# Reshaping a minibinder for a class I SAM-dependent methyltransferase

Our target was a class I SAM-dependent methyltransferase from Gammaproteobacteria.

Target sequence: MESWESFYMLELAKTASKNGGRILEVGFGLGIASRHIQSFGISEHVIIEANVDVFKTLIEFSKTAEYKVIPILGKWESVIDLLADEYFDGVLYDTYPLNEEQMHSHQFAFIHKAKRIMKSGGRLTYCNLTSWGNLRKEYTSVELFKLTQAPKIEKAGFRNYSFHIVEVNPPETCPYYNFNDVIVPCVRKD

Starting minibinder: MKKEKIDLSNLSVEEKIKIIEEMMGGNVEIIKYISKFSEEELDEILQDLLNVFKSKEVIEELQ

Here is the predicted structure of the unmutated complex.
Amino acid sequence: MESWESFYMLELAKTASKNGGRILEVGFGLGIASRHIQSFGISEHVIIEANVDVFKTLIEFSKTAEYKVIPILGKWESVIDLLADEYFDGVLYDTYPLNEEQMHSHQFAFIHKAKRIMKSGGRLTYCNLTSWGNLRKEYTSVELFKLTQAPKIEKAGFRNYSFHIVEVNPPETCPYYNFNDVIVPCVRKD
Amino acid sequence: MKKEKIDLSNLSVEEKIKIIEEMMGGNVEIIKYISKFSEEELDEILQDLLNVFKSKEVIEELQ
């Protein structure tokens, strides 16, 4: 993980964890965002991971984490309908689509389903590096959020959303992101 | 809201593993992984999952 990616993951984790409480993270990966979430005053950290090999590393992480980690093995699509209503104070979505057709839509399918499991006042954010990097070729950061994301957030039933822009310095050799800024979205359940 | 306490004393190790699998959407890969856990570890996992999930239906099936 590059230092600029870790800084961006910190901003996402801060956004999701700002109010503390119960945090849902979809996608463990290398655990960078997860360690950042653990640096905030939270009460519970539920992590959904679909990859069995990555899940083994998530189990190891959970044994040493400061705040309780509840690892769940599975695809979020299969798990989310089974989760309790109005349980989470914060949500961070950072995973890949099932296919190319869903490259820029899978986050909004998740956001639509996430409304039920979020508490009133809950905060949700999602990563804009992986599937969104291609759209940054056609859109500025502001255009990306306002034209391509906000309408879908509203269609998912949220009326309270915002974003801010963070500066990043990816190396010129970075194969997936060549821009010097990236958005940090925040979707709130009224 | 305080977390619910669930009495696990009537469940065998095999039953605990099955419930965890069901709560993870019928993901059979979890059986391979959790079969290596001690009963104490399974109890912790199960208590946590019963609070995170819509656990009332699962609890009713167990009792």

None of these binders was made or tested, so every structure and binding effect here is a prediction.

## Round 1: K3R and K18E

We began with two binder lysines. K3, in a loop, formed a salt bridge with target E44, while K18, in helix 1, had no lasting contact.

With K3R and K18E, predicted affinity was about the same, and the starting design remained the parent, our best design so far. R3 kept the bridge and hydrogen-bonded to target Y87, but sat near the target's positive R22, so gain and repulsion may have cancelled. E18 stayed out of contact.

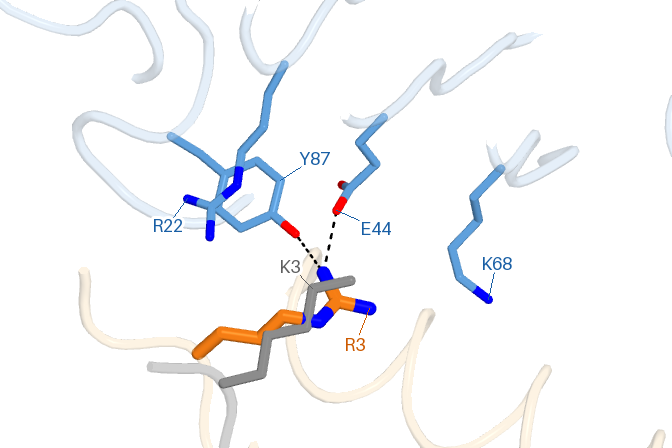
K3R, with the old side chain in gray, the new one in orange, and target R22, E44, K68 and Y87 in blue. Here and below, any dashes link polar atoms that lie close in one sampled model; the text counts only contacts that most of the models share.

## Round 2: D48Q and L49W

In binder helix 3, D48 lay against target K68 and I70, forming a salt bridge with the lysine, and L49 rested on target I72.

The double replacement ranked worse. Neither new residue could be placed reliably. Lost charge or added bulk could have been responsible.

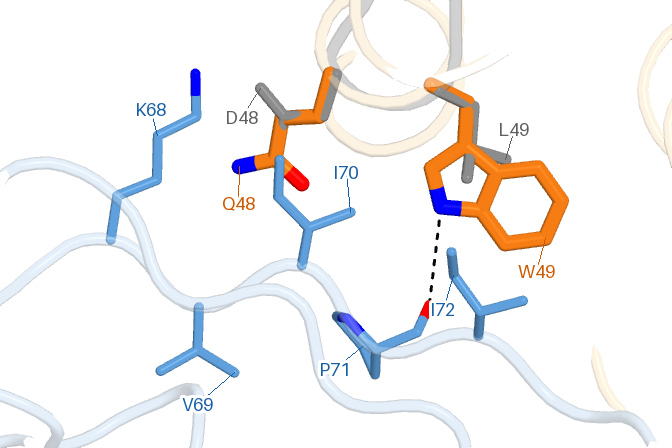
D48Q and L49W beside target K68, I70, P71 and I72.

## Round 3: E22S

E22S shortened a glutamate in binder helix 1 that had no regular partner on the target.

The ranking hardly moved, and we kept the parent. Serine found no partner either, suggesting that this charge mattered little.

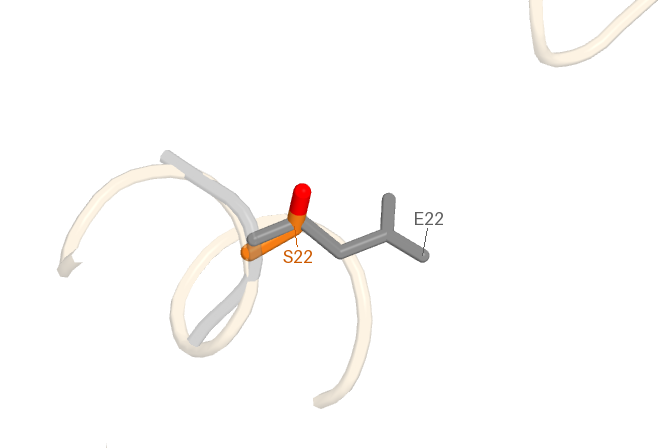
E22S, with no target residue near enough to draw.

## Round 4: D48F

Here binder D48 changed alone, putting an aromatic ring where a carboxylate had met target K68, beside I70.

This variant was predicted to bind far more weakly, and its position on the target was uncertain. Phenylalanine cannot form a salt bridge, so the site probably needed the charge, the smaller size, or both.

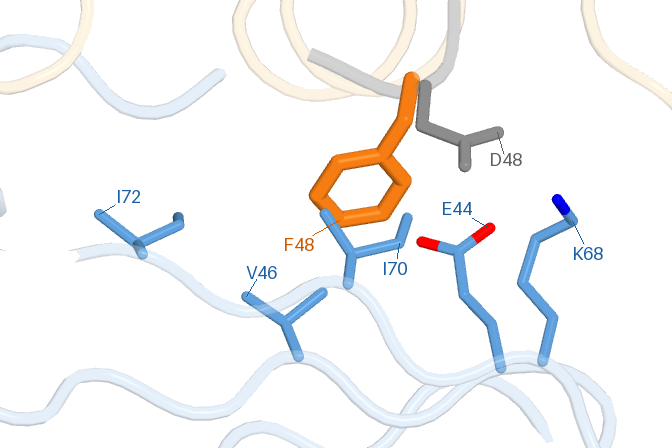
D48F laid onto the parent's pose, near target E44, K68 and I70.

## Round 5: K3Y and D48Y

Next, tyrosines replaced binder K3 and D48, the salt-bridge partners of target E44 and K68, respectively.

Predicted affinity was far lower. No dependable arrangement of the complex emerged. Losing both charge pairs was a plausible cause, although we could not separate their shares.

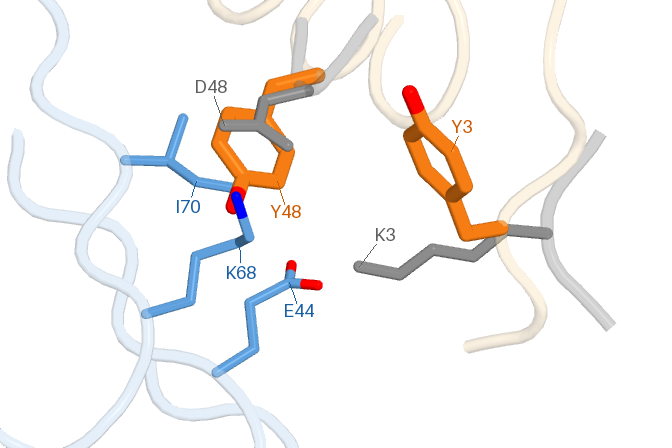
K3Y and D48Y overlaid on the parent's pose, with target E44, K68 and I70.

## Round 6: V52W

Binder V52, in helix 3, nestled among target V46, I70 and Y87, and its backbone hydrogen-bonded to that of target A84.

V52W was expected to be a much weaker binder. The model left its placement unresolved, but a hollow that suited valine may simply have been too small for tryptophan.

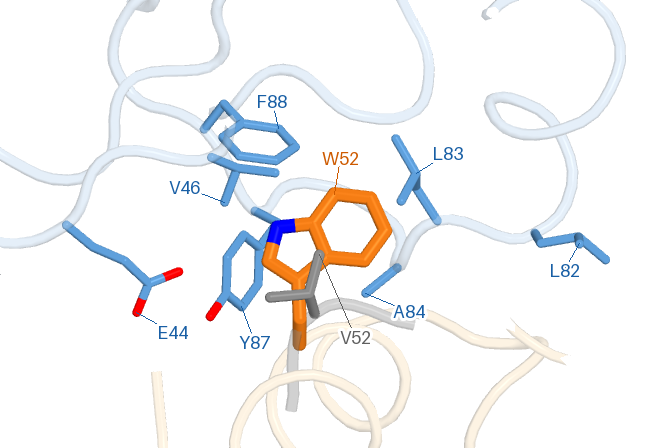
V52W set onto the parent's pose, among target V46, I70, A84 and Y87.

## Round 7: N27Y and F53W

Two binder loop residues then grew larger. N27 had leaned on target L73, and F53 had sat in a hydrophobic patch of target I72, V79, L82 and L83.

The pair was predicted to bind worse, with no trustworthy contacts to inspect. Tryptophan may have crowded the patch, though the tyrosine could also have been at fault.

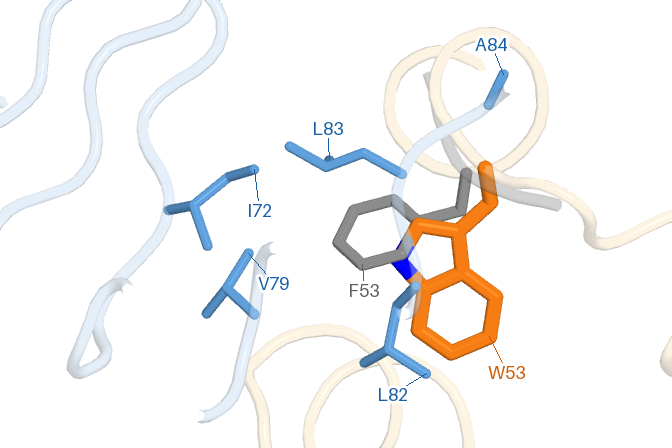
F53W with target I72, V79, L82 and L83.

## Round 8: N51L and V52W

This round combined N51L with V52W in binder helix 3. N51 had only grazed target A84 and Y87, next to the valine's seat on V46, I70 and Y87.

The variant ranked far worse and had no well-defined docking position. Leucine did not rescue the tryptophan, whose bulk remained the likeliest problem.

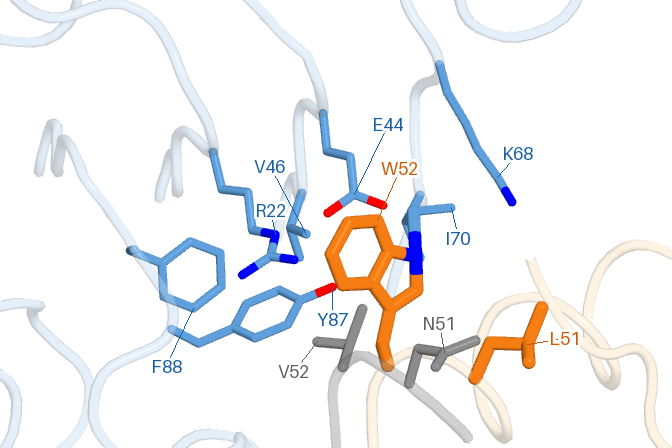
N51L and V52W near target V46, I70, Y87 and F88.

## Round 9: M23L and Y33F

Still on the starting design, we came to M23L and Y33F. Binder M23, in helix 1, brushed target L82, while Y33, in helix 2, pressed against target F55 and K56.

This design was predicted to bind more tightly and became the parent. L23 made no persistent contact, whereas F33 kept the tyrosine's partners and added target V52. Dropping the hydroxyl may have suited this largely nonpolar surface, but neither replacement was tried alone.

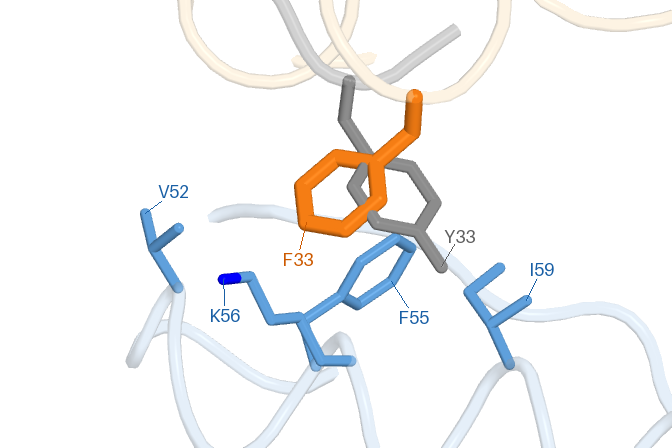
Y33F against target V52, F55, K56 and I59.

## Round 10: F33N

What about a small polar side chain there? F33N removed the binder ring that lay across target V52, F55 and K56.

Predicted affinity was much lower than the new parent's, and the binder could no longer be positioned with confidence. Since both tyrosine and phenylalanine had been accommodated, the site apparently favored a broad ring.

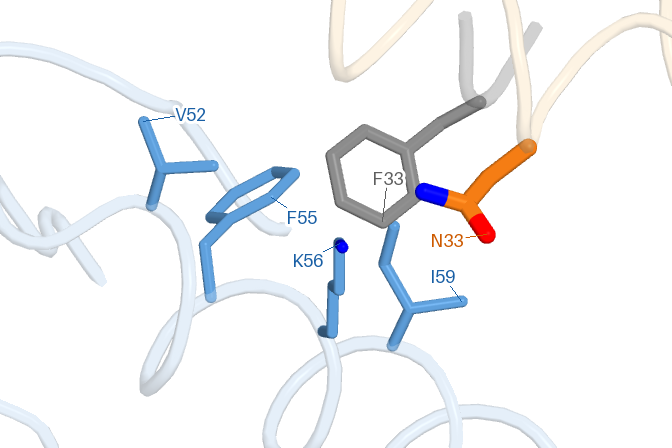
F33N with target V52, F55, K56 and I59.

## Round 11: E21V and N51F

Two polar binder residues became hydrophobic. E21, in helix 1, had no stable contact, and N51 skimmed target A84 and Y87.

The result ranked better, and both replacements were carried forward. V21 remained out of contact and F51 still only skimmed the same residues. Elsewhere, binder K3 gained a hydrogen bond to target Y87, F33 reached target L73, and N27 traded its packing on L73 for a hydrogen bond to that residue's backbone. The binder may have settled differently, but contacts at the replaced positions did not explain the gain.

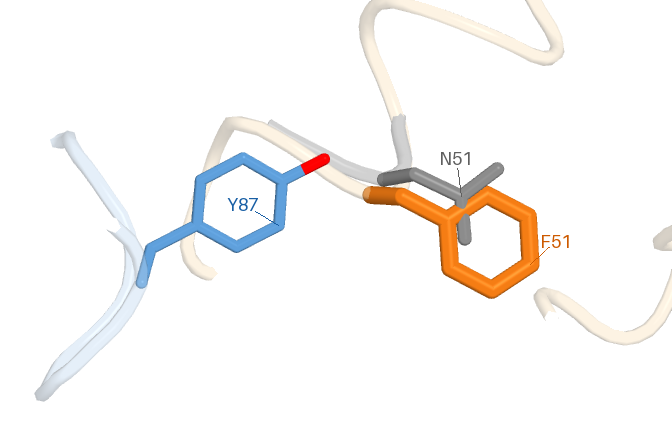
N51F beside target Y87.

## Round 12: I45Y

I45Y put a tyrosine in binder helix 3, where isoleucine had made no sustained contact with the target.

It was expected to be a far stronger binder and took over as parent. Y45 lay against target P71 and hydrogen-bonded to its backbone. Binder E44 also gained a salt bridge with target K68, while F53 lost touch with target V79. Tyrosine's reach may have helped, as may removing a beta-branched residue from the helix.

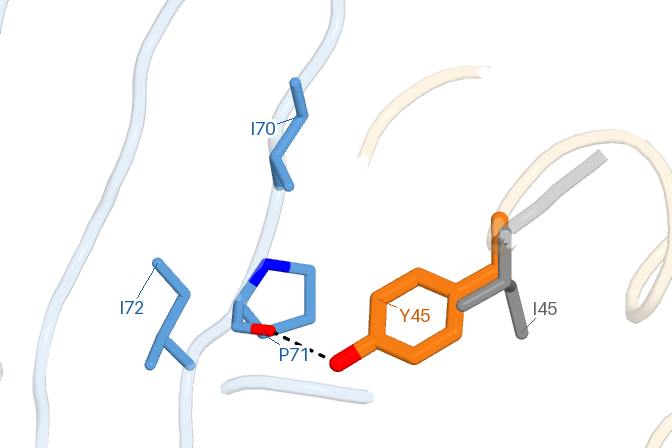
I45Y alongside target I70, P71 and I72.

## Round 13: M24I and E29F

In this parent, M24 in helix 1 rested on target I72, and E29 in helix 2 lightly touched target V52 and L73.

With M24I and E29F, the design was predicted to bind far worse. I24 only grazed target L73, while F29 covered target V52, F55 and K56. Binder F33 lost target V52 and K56 and picked up I59, and N27 lost its hydrogen bond, although I30 and F53 regained target L73 and V79, respectively. Perhaps the new ring displaced F33, or perhaps losing methionine's reach did the damage.

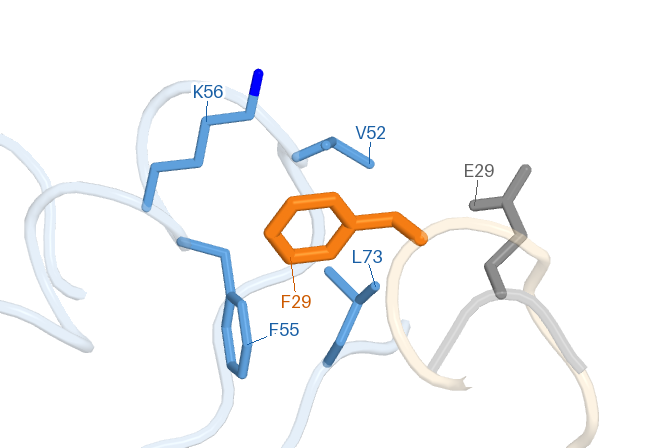
E29F with the parent laid onto the new pose, near target V52, F55, K56 and L73.

## Round 14: Y45A and L49M

Y45A removed the binder ring and hydroxyl that engaged target P71. L49M changed a helix 3 neighbor that by now only brushed target I70.

Predicted affinity was essentially unchanged, so the parent stayed. A45 had no lasting contact, M49 just reached target P71, and binder M24 shifted from target I72 to L73. The tyrosine's contacts were therefore dispensable here. Either methionine compensated, or much of the earlier gain came from removing isoleucine.

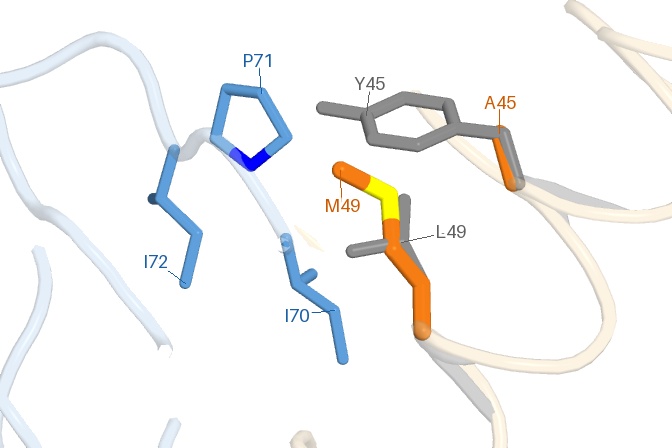
Y45A and L49M by target I70, P71 and I72.

## Round 15: E29Q and K36E

Two charges changed in binder helix 2. E29 sat at the fringe of target V52 and L73, and K36 had no consistent partner.

This variant ranked level with the parent and was not kept. Q29 made the same glancing contacts and E36 made no steady ones, suggesting that neither charge was important.

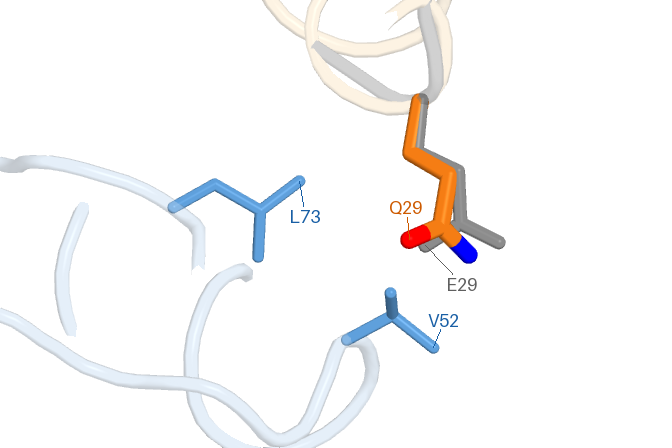
E29Q near target V52 and L73.

## Round 16: I6V and E29D

These replacements trimmed binder I6, a loop residue outside the interface, and E29, with its light touch on target V52 and L73.

The design was predicted to bind about as well, leaving the parent in place. V6 stayed uninvolved and D29 grazed only L73, consistent with a peripheral site that accepted several polar side chains.

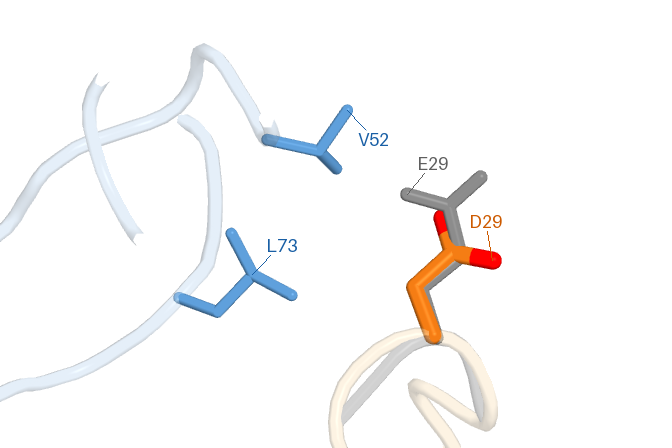
E29D next to target V52 and L73.

## Round 17: K3R and K54V

Here two binder loop lysines changed. K3 bonded with target E44 and Y87, close to R22. K54 lay on target L82, hydrogen-bonded to the backbones of D81 and L82, and sat near the positive R116.

K3R with K54V was expected to be a weaker binder and was dropped. R3 retained only the salt bridge. V54 kept the L82 backbone bond and contacted target L82, L83 and A84, but lost the bond to D81. The lost hydrogen bonds may have outweighed any relief from like charges. K3R had looked harmless in round 1, which pointed toward K54V without isolating it.

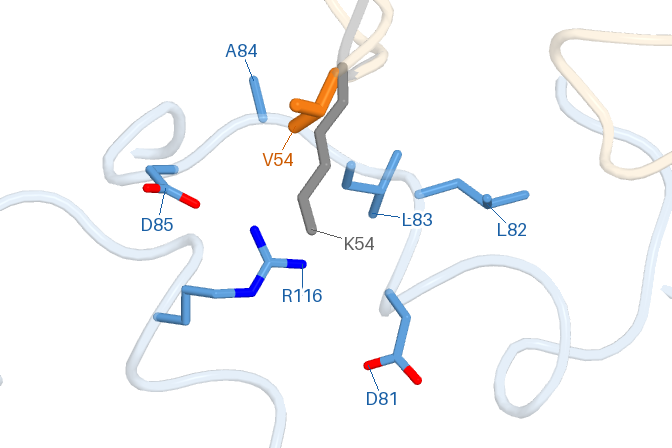
K54V among target D81, L82, L83, A84 and R116.

## The final design: E21V, M23L, Y33F, I45Y and N51F

The best design overall came from round 12. It ranked far better than the start, and its interface was modelled with confidence.

Final sequence: MKKEKIDLSNLSVEEKIKIIVELMGGNVEIIKFISKFSEEELDEYLQDLLFVFKSKEVIEELQ

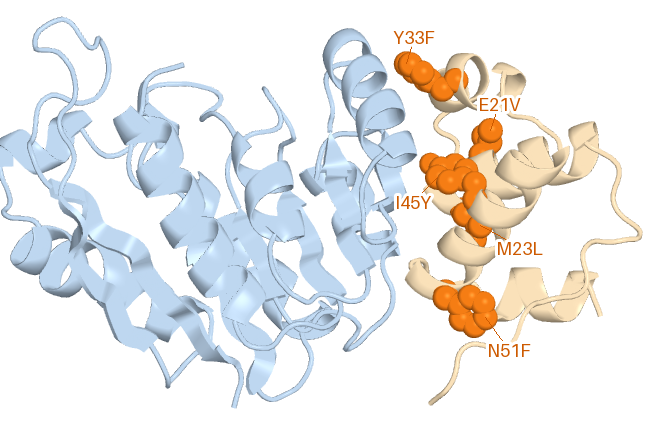
The final complex, with the target pale blue, the binder pale orange and the side chains changed from the start as orange spheres.

So what did this target want? The predictions favored a closely fitted hydrophobic core: a compact valine at binder position 52 against target V46, I70 and Y87, phenylalanine at 53 on target I72, L82 and L83, and an aromatic ring at 33 over target F55. Binder M24, I30 and F37 extended that surface onto target I72, F55 and I59.

Around the core, they favored binder D48 and E44 paired with target K68, a positive residue at 3 facing target E44, and hydrogen bonds from N27 and K54 to the target's backbone. Tyrosine at 45, against target P71, gave the largest predicted gain, although alanine did about as well alongside M49.

The predictions argued against aromatics at binder position 48, tryptophan at 52 and asparagine at 33. Less certainly, since the replacements came in pairs, they also discouraged larger rings at 49 and 53, a ring at 29 beside F33, and giving up M24 or K54.